# Designing a minibinder for a cyanobacterial nitrogen fixation-related protein

How does a small protein grip a surface where exposed backbone, acidic side chains and nonpolar patches lie side by side? Polar groups that lose water need new partners, while nonpolar ones are best covered. That is the problem at this site on a nitrogen fixation-related protein from Cyanobacteriota.

Target sequence: MKIAVVSQDFQTITGKTGKARRFLIFEGTQLGEPILCDHLEISETEPTFHDLHTDDITPHAIDQMILITIEAGEGLAERLSRRGITLYITSETDPLTAVKKVIEGNLPTLSPTPHKEDGTCQNEE

Starting binder, 67 residues: SKYSYTIQYDENKKYTDPYGNGPFYQVKVTLKYKNKKGKEQTSERTYWTNKSREQYEKDFFKKYGIN

In silico complex, binder last:
Amino acid sequence: MKIAVVSQDFQTITGKTGKARRFLIFEGTQLGEPILCDHLEISETEPTFHDLHTDDITPHAIDQMILITIEAGEGLAERLSRRGITLYITSETDPLTAVKKVIEGNLPTLSPTPHKEDGTCQNEE
Amino acid sequence: SKYSYTIQYDENKKYTDPYGNGPFYQVKVTLKYKNKKGKEQTSERTYWTNKSREQYEKDFFKKYGIN
């Protein structure tokens, strides 16, 4: 089981999901302690989820993983689902704590943020 | 397969985070794929992994390799 966490500082769960380039990647099972295996940084020349809003073909490093973040808009949540990404939106700030709760089935997820009226696109971050 | 790829695992570039986790080694991954228009595109990524080269290559092949 691979679980990614949006983490702009590589220490806490933080950052805009649609524009995120930094992720912590954990591996774990319900039988063992989750292990931080990777610090992922996506180059500034590569597309973010925001850049890929109409493109389901370009691979993203997080495709088909569990993703934990602090916020995501409804449009983004839909796009992530089409990539096989299981999204958790949490108020938890500690990555390891959130990952353990996901593995145990005990991390509640918050609802995606509705689209703002002053926006004209489906990029709710 | 849908993808071709290159993995550049650098055993000489390592990182320990401020909490003492690590060492993590730099892995540069180049992935080539065809977009909707049939044109070849390149995706480049940098990982810092605690996996050995062999384990990292095996895991990456499983995700992006043949079948």

Every structure and binding verdict here comes from computation, not experiment.

The binder's third strand pairs with a target strand around target His39 and Glu41, while neighboring side chains reach the target loop holding Thr58 and Pro59. All mutations are in the binder, and each mutant is built on the running best and compared with it.

## 1. Asp17Glu

Loop residue Asp17 rests against target His39, so what does the longer acid of Asp17Glu do? It is predicted to destabilize the complex, and the start is retained. No reliable binding mode emerges, leaving the cause unclear.

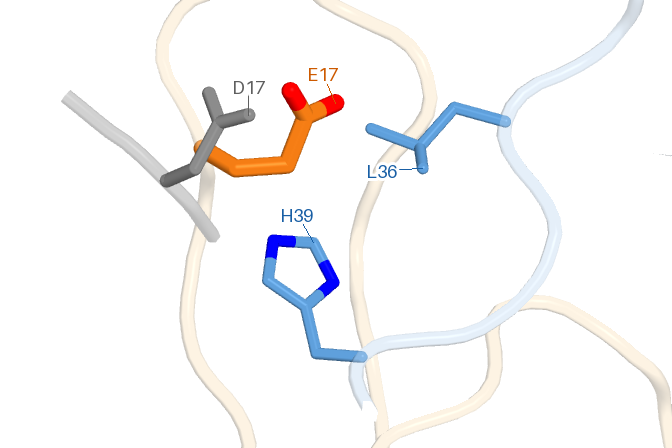
Asp17Glu near target Leu36 and His39, with the old side chain gray, the new one orange and target residues blue. Only one of the repeated predictions is pictured each time, with dashes for its possible hydrogen bonds; the text counts only contacts that most of the models share.

## 2. Ser43Ala

Ser43, on the third strand, hydrogen-bonds to target Glu46. What happens when Ser43Ala removes its hydroxyl? Computed binding is about unchanged, and serine stays. Alanine lies against Glu46 and binder Glu44 gains a backbone pairing with target Ser43, so the original bond appears replaceable.

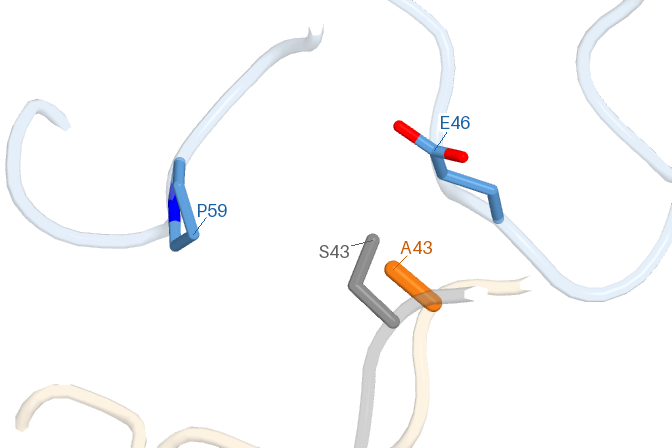
Ser43Ala beside target Glu46 and Pro59.

## 3. Tyr33Gln/Ser43Pro

Second-strand Tyr33 hydrogen-bonds to target Thr58 and covers it and Pro59. How does Tyr33Gln/Ser43Pro, which also replaces the serine bonded to target Glu46, fare? The calculation disfavors it, and no dependable complex results. Losing the ring could uncover the target loop, and proline could distort the binder's strand.

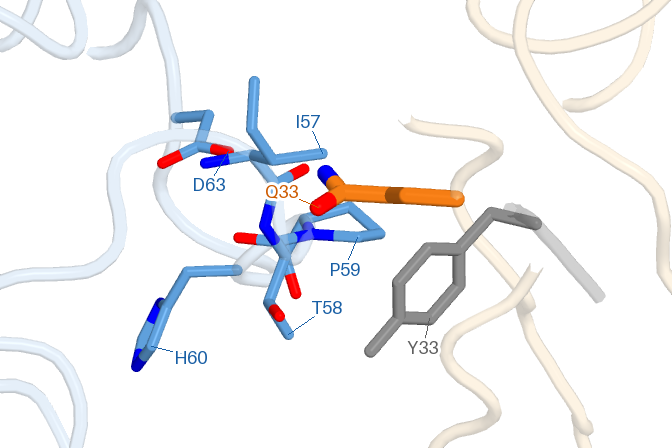
Tyr33Gln, overlaid on the earlier design's pose, near target Thr58 and Pro59.

## 4. Ser4Tyr/Trp48Leu

First-strand Ser4 has no steady partner, whereas third-strand Trp48 meets target His39 through both backbone and side chain. What does Ser4Tyr/Trp48Leu do? Computed binding goes down, and the binder's placement becomes uncertain. Leucine may cover the histidine less well, though either mutation could be responsible.

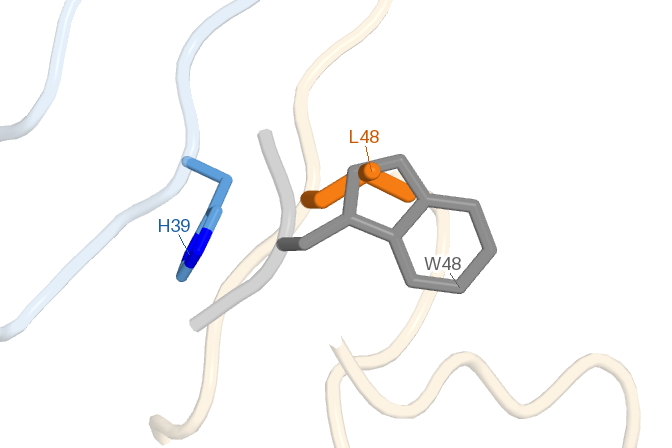
Trp48Leu beside target His39.

## 5. Tyr19Glu/Lys51Asp

In the binder's loops, Tyr19 hydrogen-bonds to target Gln11, and Lys51 forms a salt bridge with target Glu27 near target Lys2 and Cys37. How are the two acids of Tyr19Glu/Lys51Asp received? This mutant is expected to be a weaker binder. Its contacts are uncertain, but repulsion from Glu27 is one plausible cause.

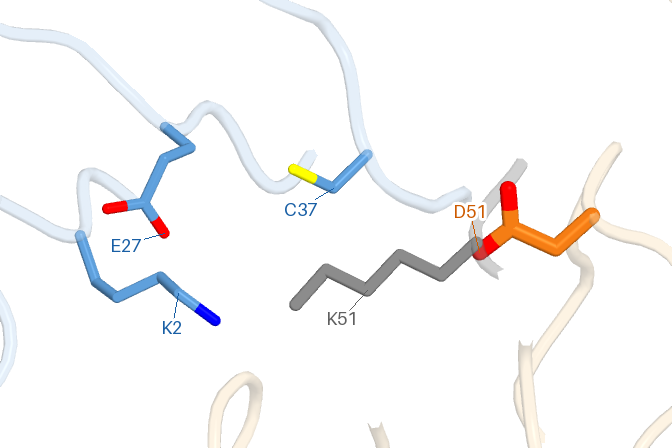
Lys51Asp among target Lys2, Glu27 and Cys37.

## 6. Asp17Phe/Tyr47Asp

Asp17 touches target His39, and third-strand Tyr47 lies over target Asp38 and Leu40. What if Asp17Phe/Tyr47Asp trades acid for ring and ring for acid? The result is inferior by the score, with no settled placement. An acid beside target Asp38 could be repelled, although the pair obscures individual effects.

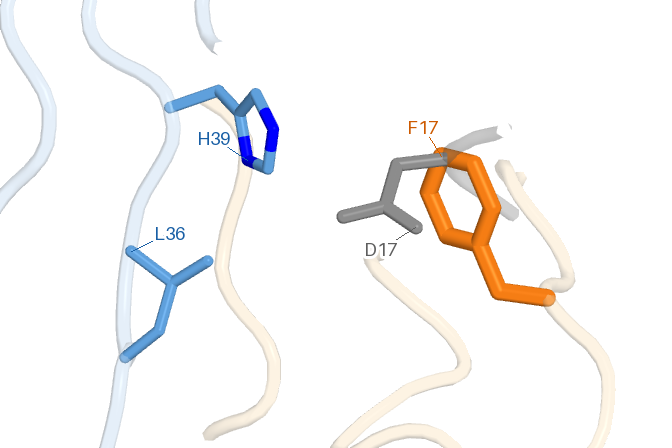
Asp17Phe, overlaid on the earlier design's pose, near target Leu36 and His39.

## 7. Ser43Leu

What if Ser43Leu exchanges the hydrogen bond to target Glu46 for nonpolar bulk? Computed binding goes up sharply, making this the running best. Leucine contacts target Glu46, Thr58 and Pro59, binder Arg45 gains a salt bridge to Glu46, and binder Glu44 pairs with target Ser43. Since alanine changed little, leucine's reach to the loop probably matters.

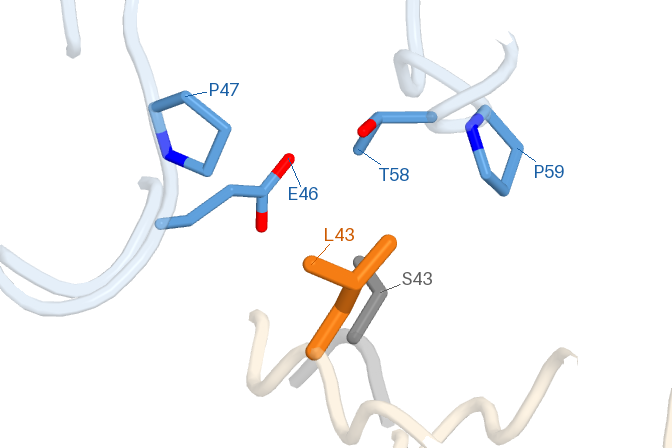
Ser43Leu among target Glu46, Pro47, Thr58 and Pro59.

## 8. Tyr15Ile/Asn35Asp

Loop residue Tyr15 leans on target His39, while second-strand Asn35 grazes target Ile57. What follows from Tyr15Ile/Asn35Asp? The pair is predicted to stabilize the complex, and both are carried forward. Ile15 has no steady contact and Asp35 still only grazes Ile57. Binder Lys36 gains a salt bridge to target Asp55, which may help, but neither mutation can be credited alone.

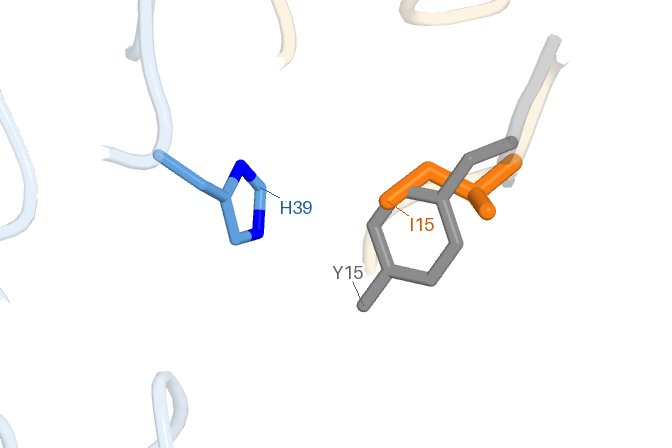
Tyr15Ile near target His39.

## 9. Leu43Pro

Leu43 now spans target Glu46, Thr58 and Pro59. How does another nonpolar residue, in Leu43Pro, compare? It is strongly disfavored by the calculation, and the binder cannot be placed reliably. Proline lacks an amide hydrogen and restricts the backbone, so it probably disrupts the strand.

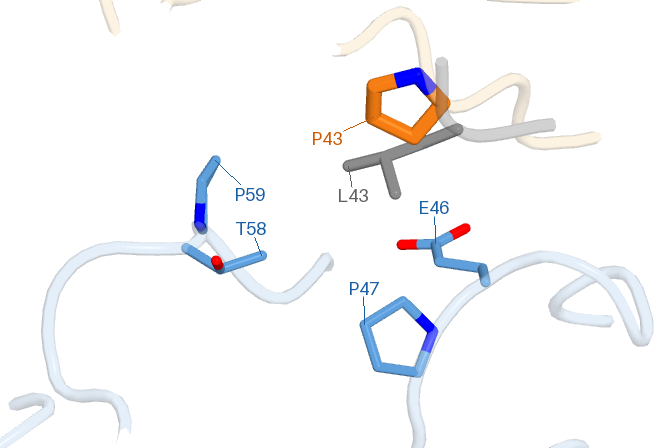
Leu43Pro near target Glu46, Thr58 and Pro59.

## 10. Arg45Ile/Lys63Asn

Third-strand Arg45 bridges to target Glu46, bonds to the backbone of target Pro59, and touches target Ile42, His60 and Ala61. Helical Lys63 bonds to the backbone of target Ala61. What does Arg45Ile/Lys63Asn change? Computed binding holds about level, and the pair is not kept. Both new residues merely brush the target, but gains elsewhere, including binder Phe24 against target Asp38, may compensate.

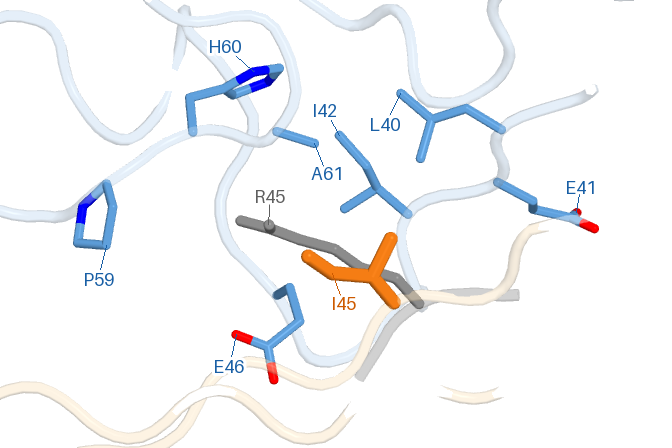
Arg45Ile near target Ile42, Glu46, Pro59 and Ala61.

## 11. Tyr56Phe

Tyr56, in the helix, touches and hydrogen-bonds to target Asp38. What happens when Tyr56Phe deletes the hydroxyl? The mutant is far superior by the score and becomes the running best. Phe56 hardly reaches Asp38, while binder Ile15, Tyr19 and Trp48 gain contacts with target His39, Leu96 and Phe10, respectively. The Lys36 salt bridge disappears. Perhaps the interface settles better overall, as local contacts do not explain the gain.

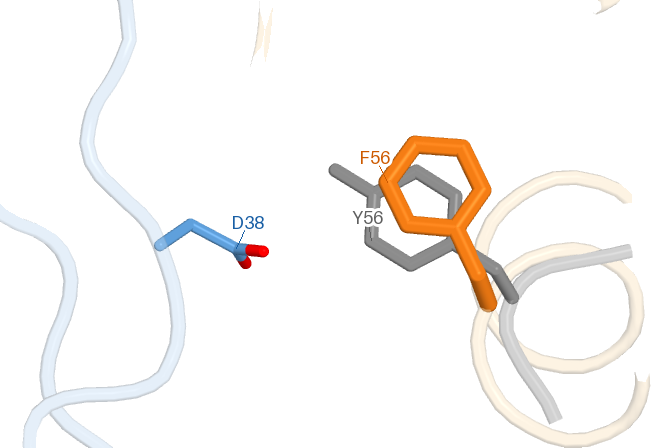
Tyr56Phe beside target Asp38.

## 12. Tyr19Ile

Tyr19 now hydrogen-bonds to target Asp94 and the backbone of target Leu96. Where does Tyr19Ile lead? The calculation has no real preference, so tyrosine stays. Isoleucine settles against target Phe26 and Leu36, apparently trading polar bonds for comparable nonpolar contact.

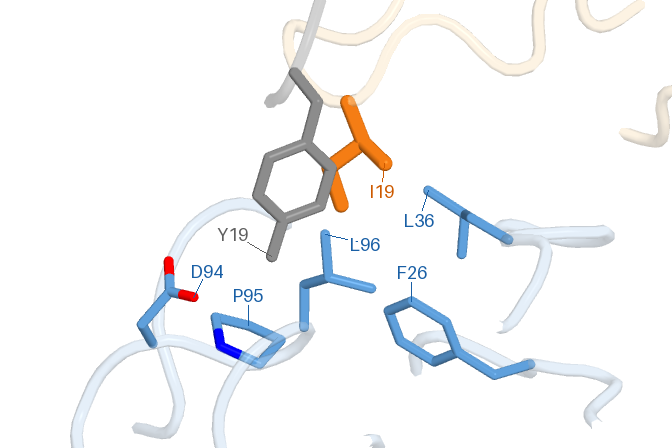
Tyr19Ile among target Phe26, Leu36, Asp94 and Leu96.

## 13. Leu43Asp

How does Leu43Asp, similar in shape but charged, suit leucine's place against target Glu46, Thr58 and Pro59? Computed binding goes down steeply. Aspartate loses the Thr58 and Pro59 contacts and sits close to Glu46, where like charges probably repel.

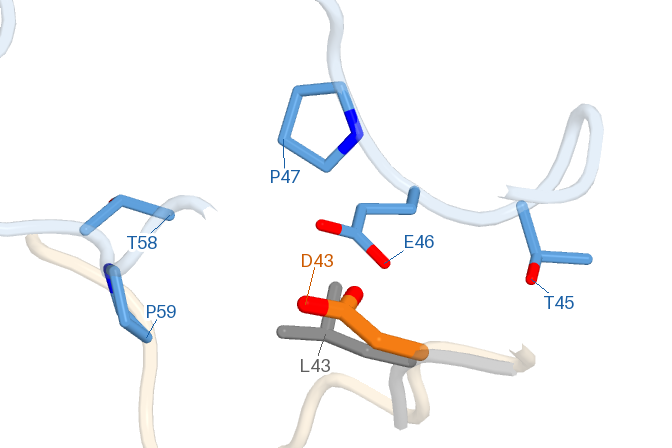
Leu43Asp beside target Glu46, Thr58 and Pro59.

## 14. Arg45Ile/Asn50Trp

Arg45 bridges to target Glu46, and loop residue Asn50 bonds to the target backbone at Leu36 and Cys37. What comes of Arg45Ile/Asn50Trp? It is expected to be a much weaker binder and has no trustworthy placement. Arg45Ile was tolerated in mutant 10, so suspicion falls on the bulky tryptophan, although the background differs.

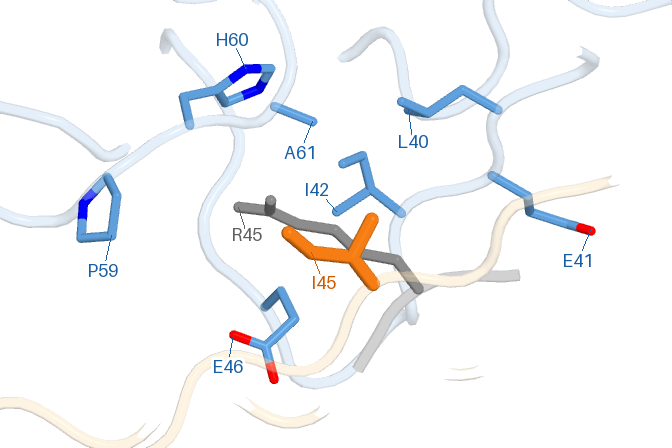
Arg45Ile near target Leu40, Ile42, Glu46 and Ala61.

## 15. Lys63Leu

Lys63 reaches from the helix to bond with the target backbone at Ala61 and Asp63. What is the effect of Lys63Leu? The two are about equal by the score, and lysine stays. Leucine makes no lasting contact, while binder Asn21 picks up target Ile35 and Leu36. The lysine's bonds may be worth little, or their loss may be offset.

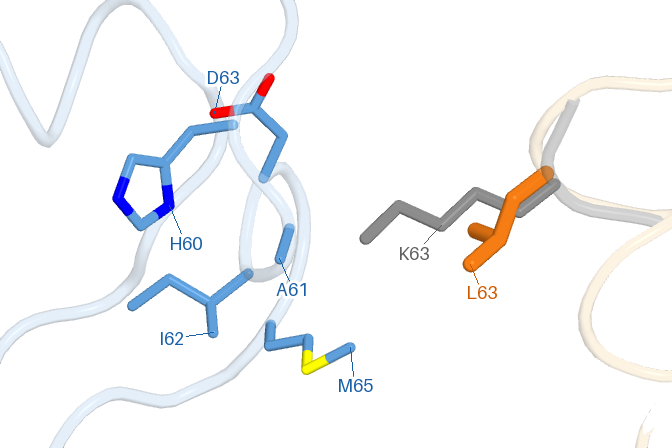
Lys63Leu near target Ala61, Asp63 and Met65.

## 16. Arg45Val/Asn50Ser

What if Arg45Val/Asn50Ser shrinks the side chains that bond to target Glu46, Pro59 and Leu36? The pair is predicted to destabilize the complex greatly. Val45 touches target Leu40 and Ala61 without a salt bridge, and Ser50 holds target Cys37 but loses Leu36. Binder Glu44 also comes near target Glu46, so lost bonds and repulsion may both contribute.

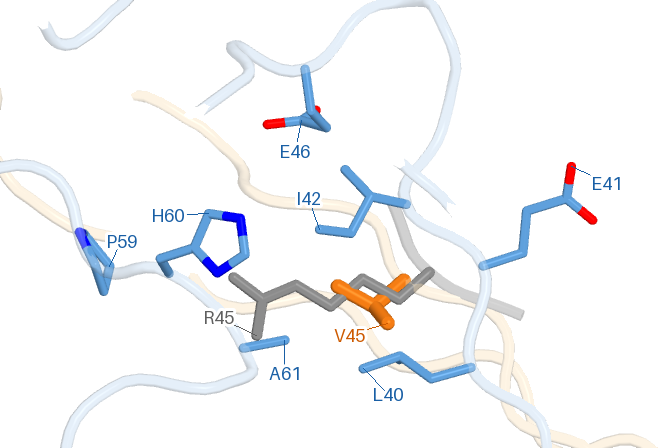
Arg45Val near target Leu40, Glu46 and Ala61.

## 17. Tyr47Arg

Tyr47 covers target Asp38 and Leu40. How does Tyr47Arg, placing a positive charge by that acid, turn out? It is far inferior by the score, with no convincing bound arrangement. A flat ring probably fits this partly nonpolar spot better than a flexible, charged chain.

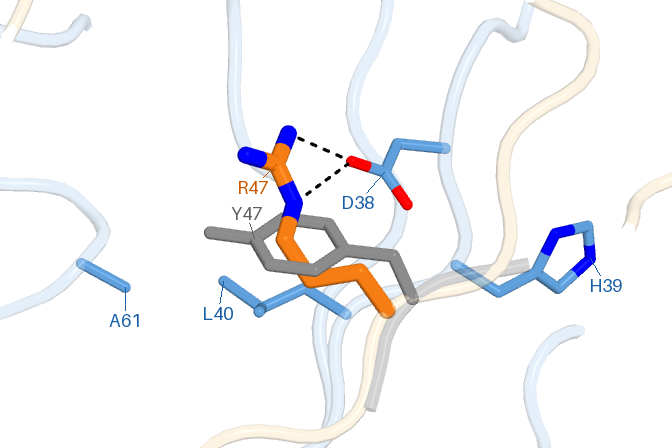
Tyr47Arg near target Asp38, His39 and Leu40.

## 18. Lys36His

Loop residue Lys36 bonds to the backbone of target Asp55 and rests on target Ile57. What does Lys36His do? Computed binding scarcely moves, and lysine stays. Histidine only skims Ile57, suggesting that these peripheral contacts contribute little.

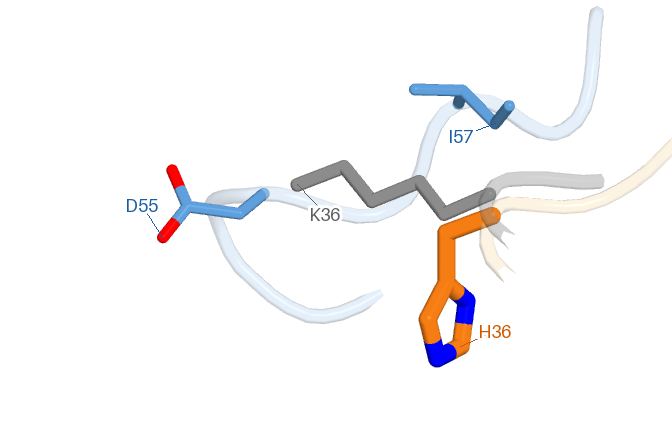
Lys36His beside target Asp55 and Ile57.

## What this target asks of a binder

The overall best carries Tyr15Ile/Asn35Asp/Ser43Leu/Tyr56Phe and is expected to be a much stronger binder than the start, with a confidently modelled interface.

Its sequence: SKYSYTIQYDENKKITDPYGNGPFYQVKVTLKYKDKKGKEQTLERTYWTNKSREQFEKDFFKKYGIN

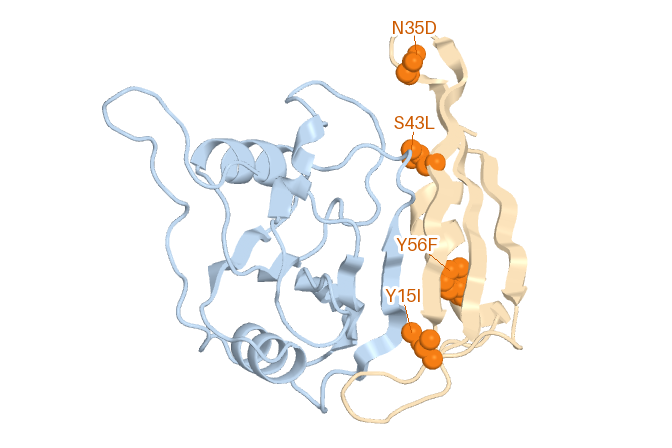
The final complex, with the target pale blue, the binder pale orange and side chains that differ from the start as orange spheres.

The predictions favor a binder whose residues 44, 46, 48 and 50 pair with the target backbone, with nonpolar side chains alongside. The clearest preferences are leucine at binder position 43, reaching target Thr58 and Pro59, and phenylalanine over tyrosine at 56. Binder Tyr47 is worth keeping over target Asp38 and Leu40. Paired mutations suggest, less firmly, keeping binder Tyr33, Trp48, Asn50 and Lys51, and adopting Ile15 with Asp35. The evidence on binder Arg45 is mixed, while positions 19, 36 and 63 each tolerate a substitution.

On the binder, the calculations disfavor proline or aspartate at 43, charge at 47, glutamate at 17, and replacing Arg45 and Asn50 together.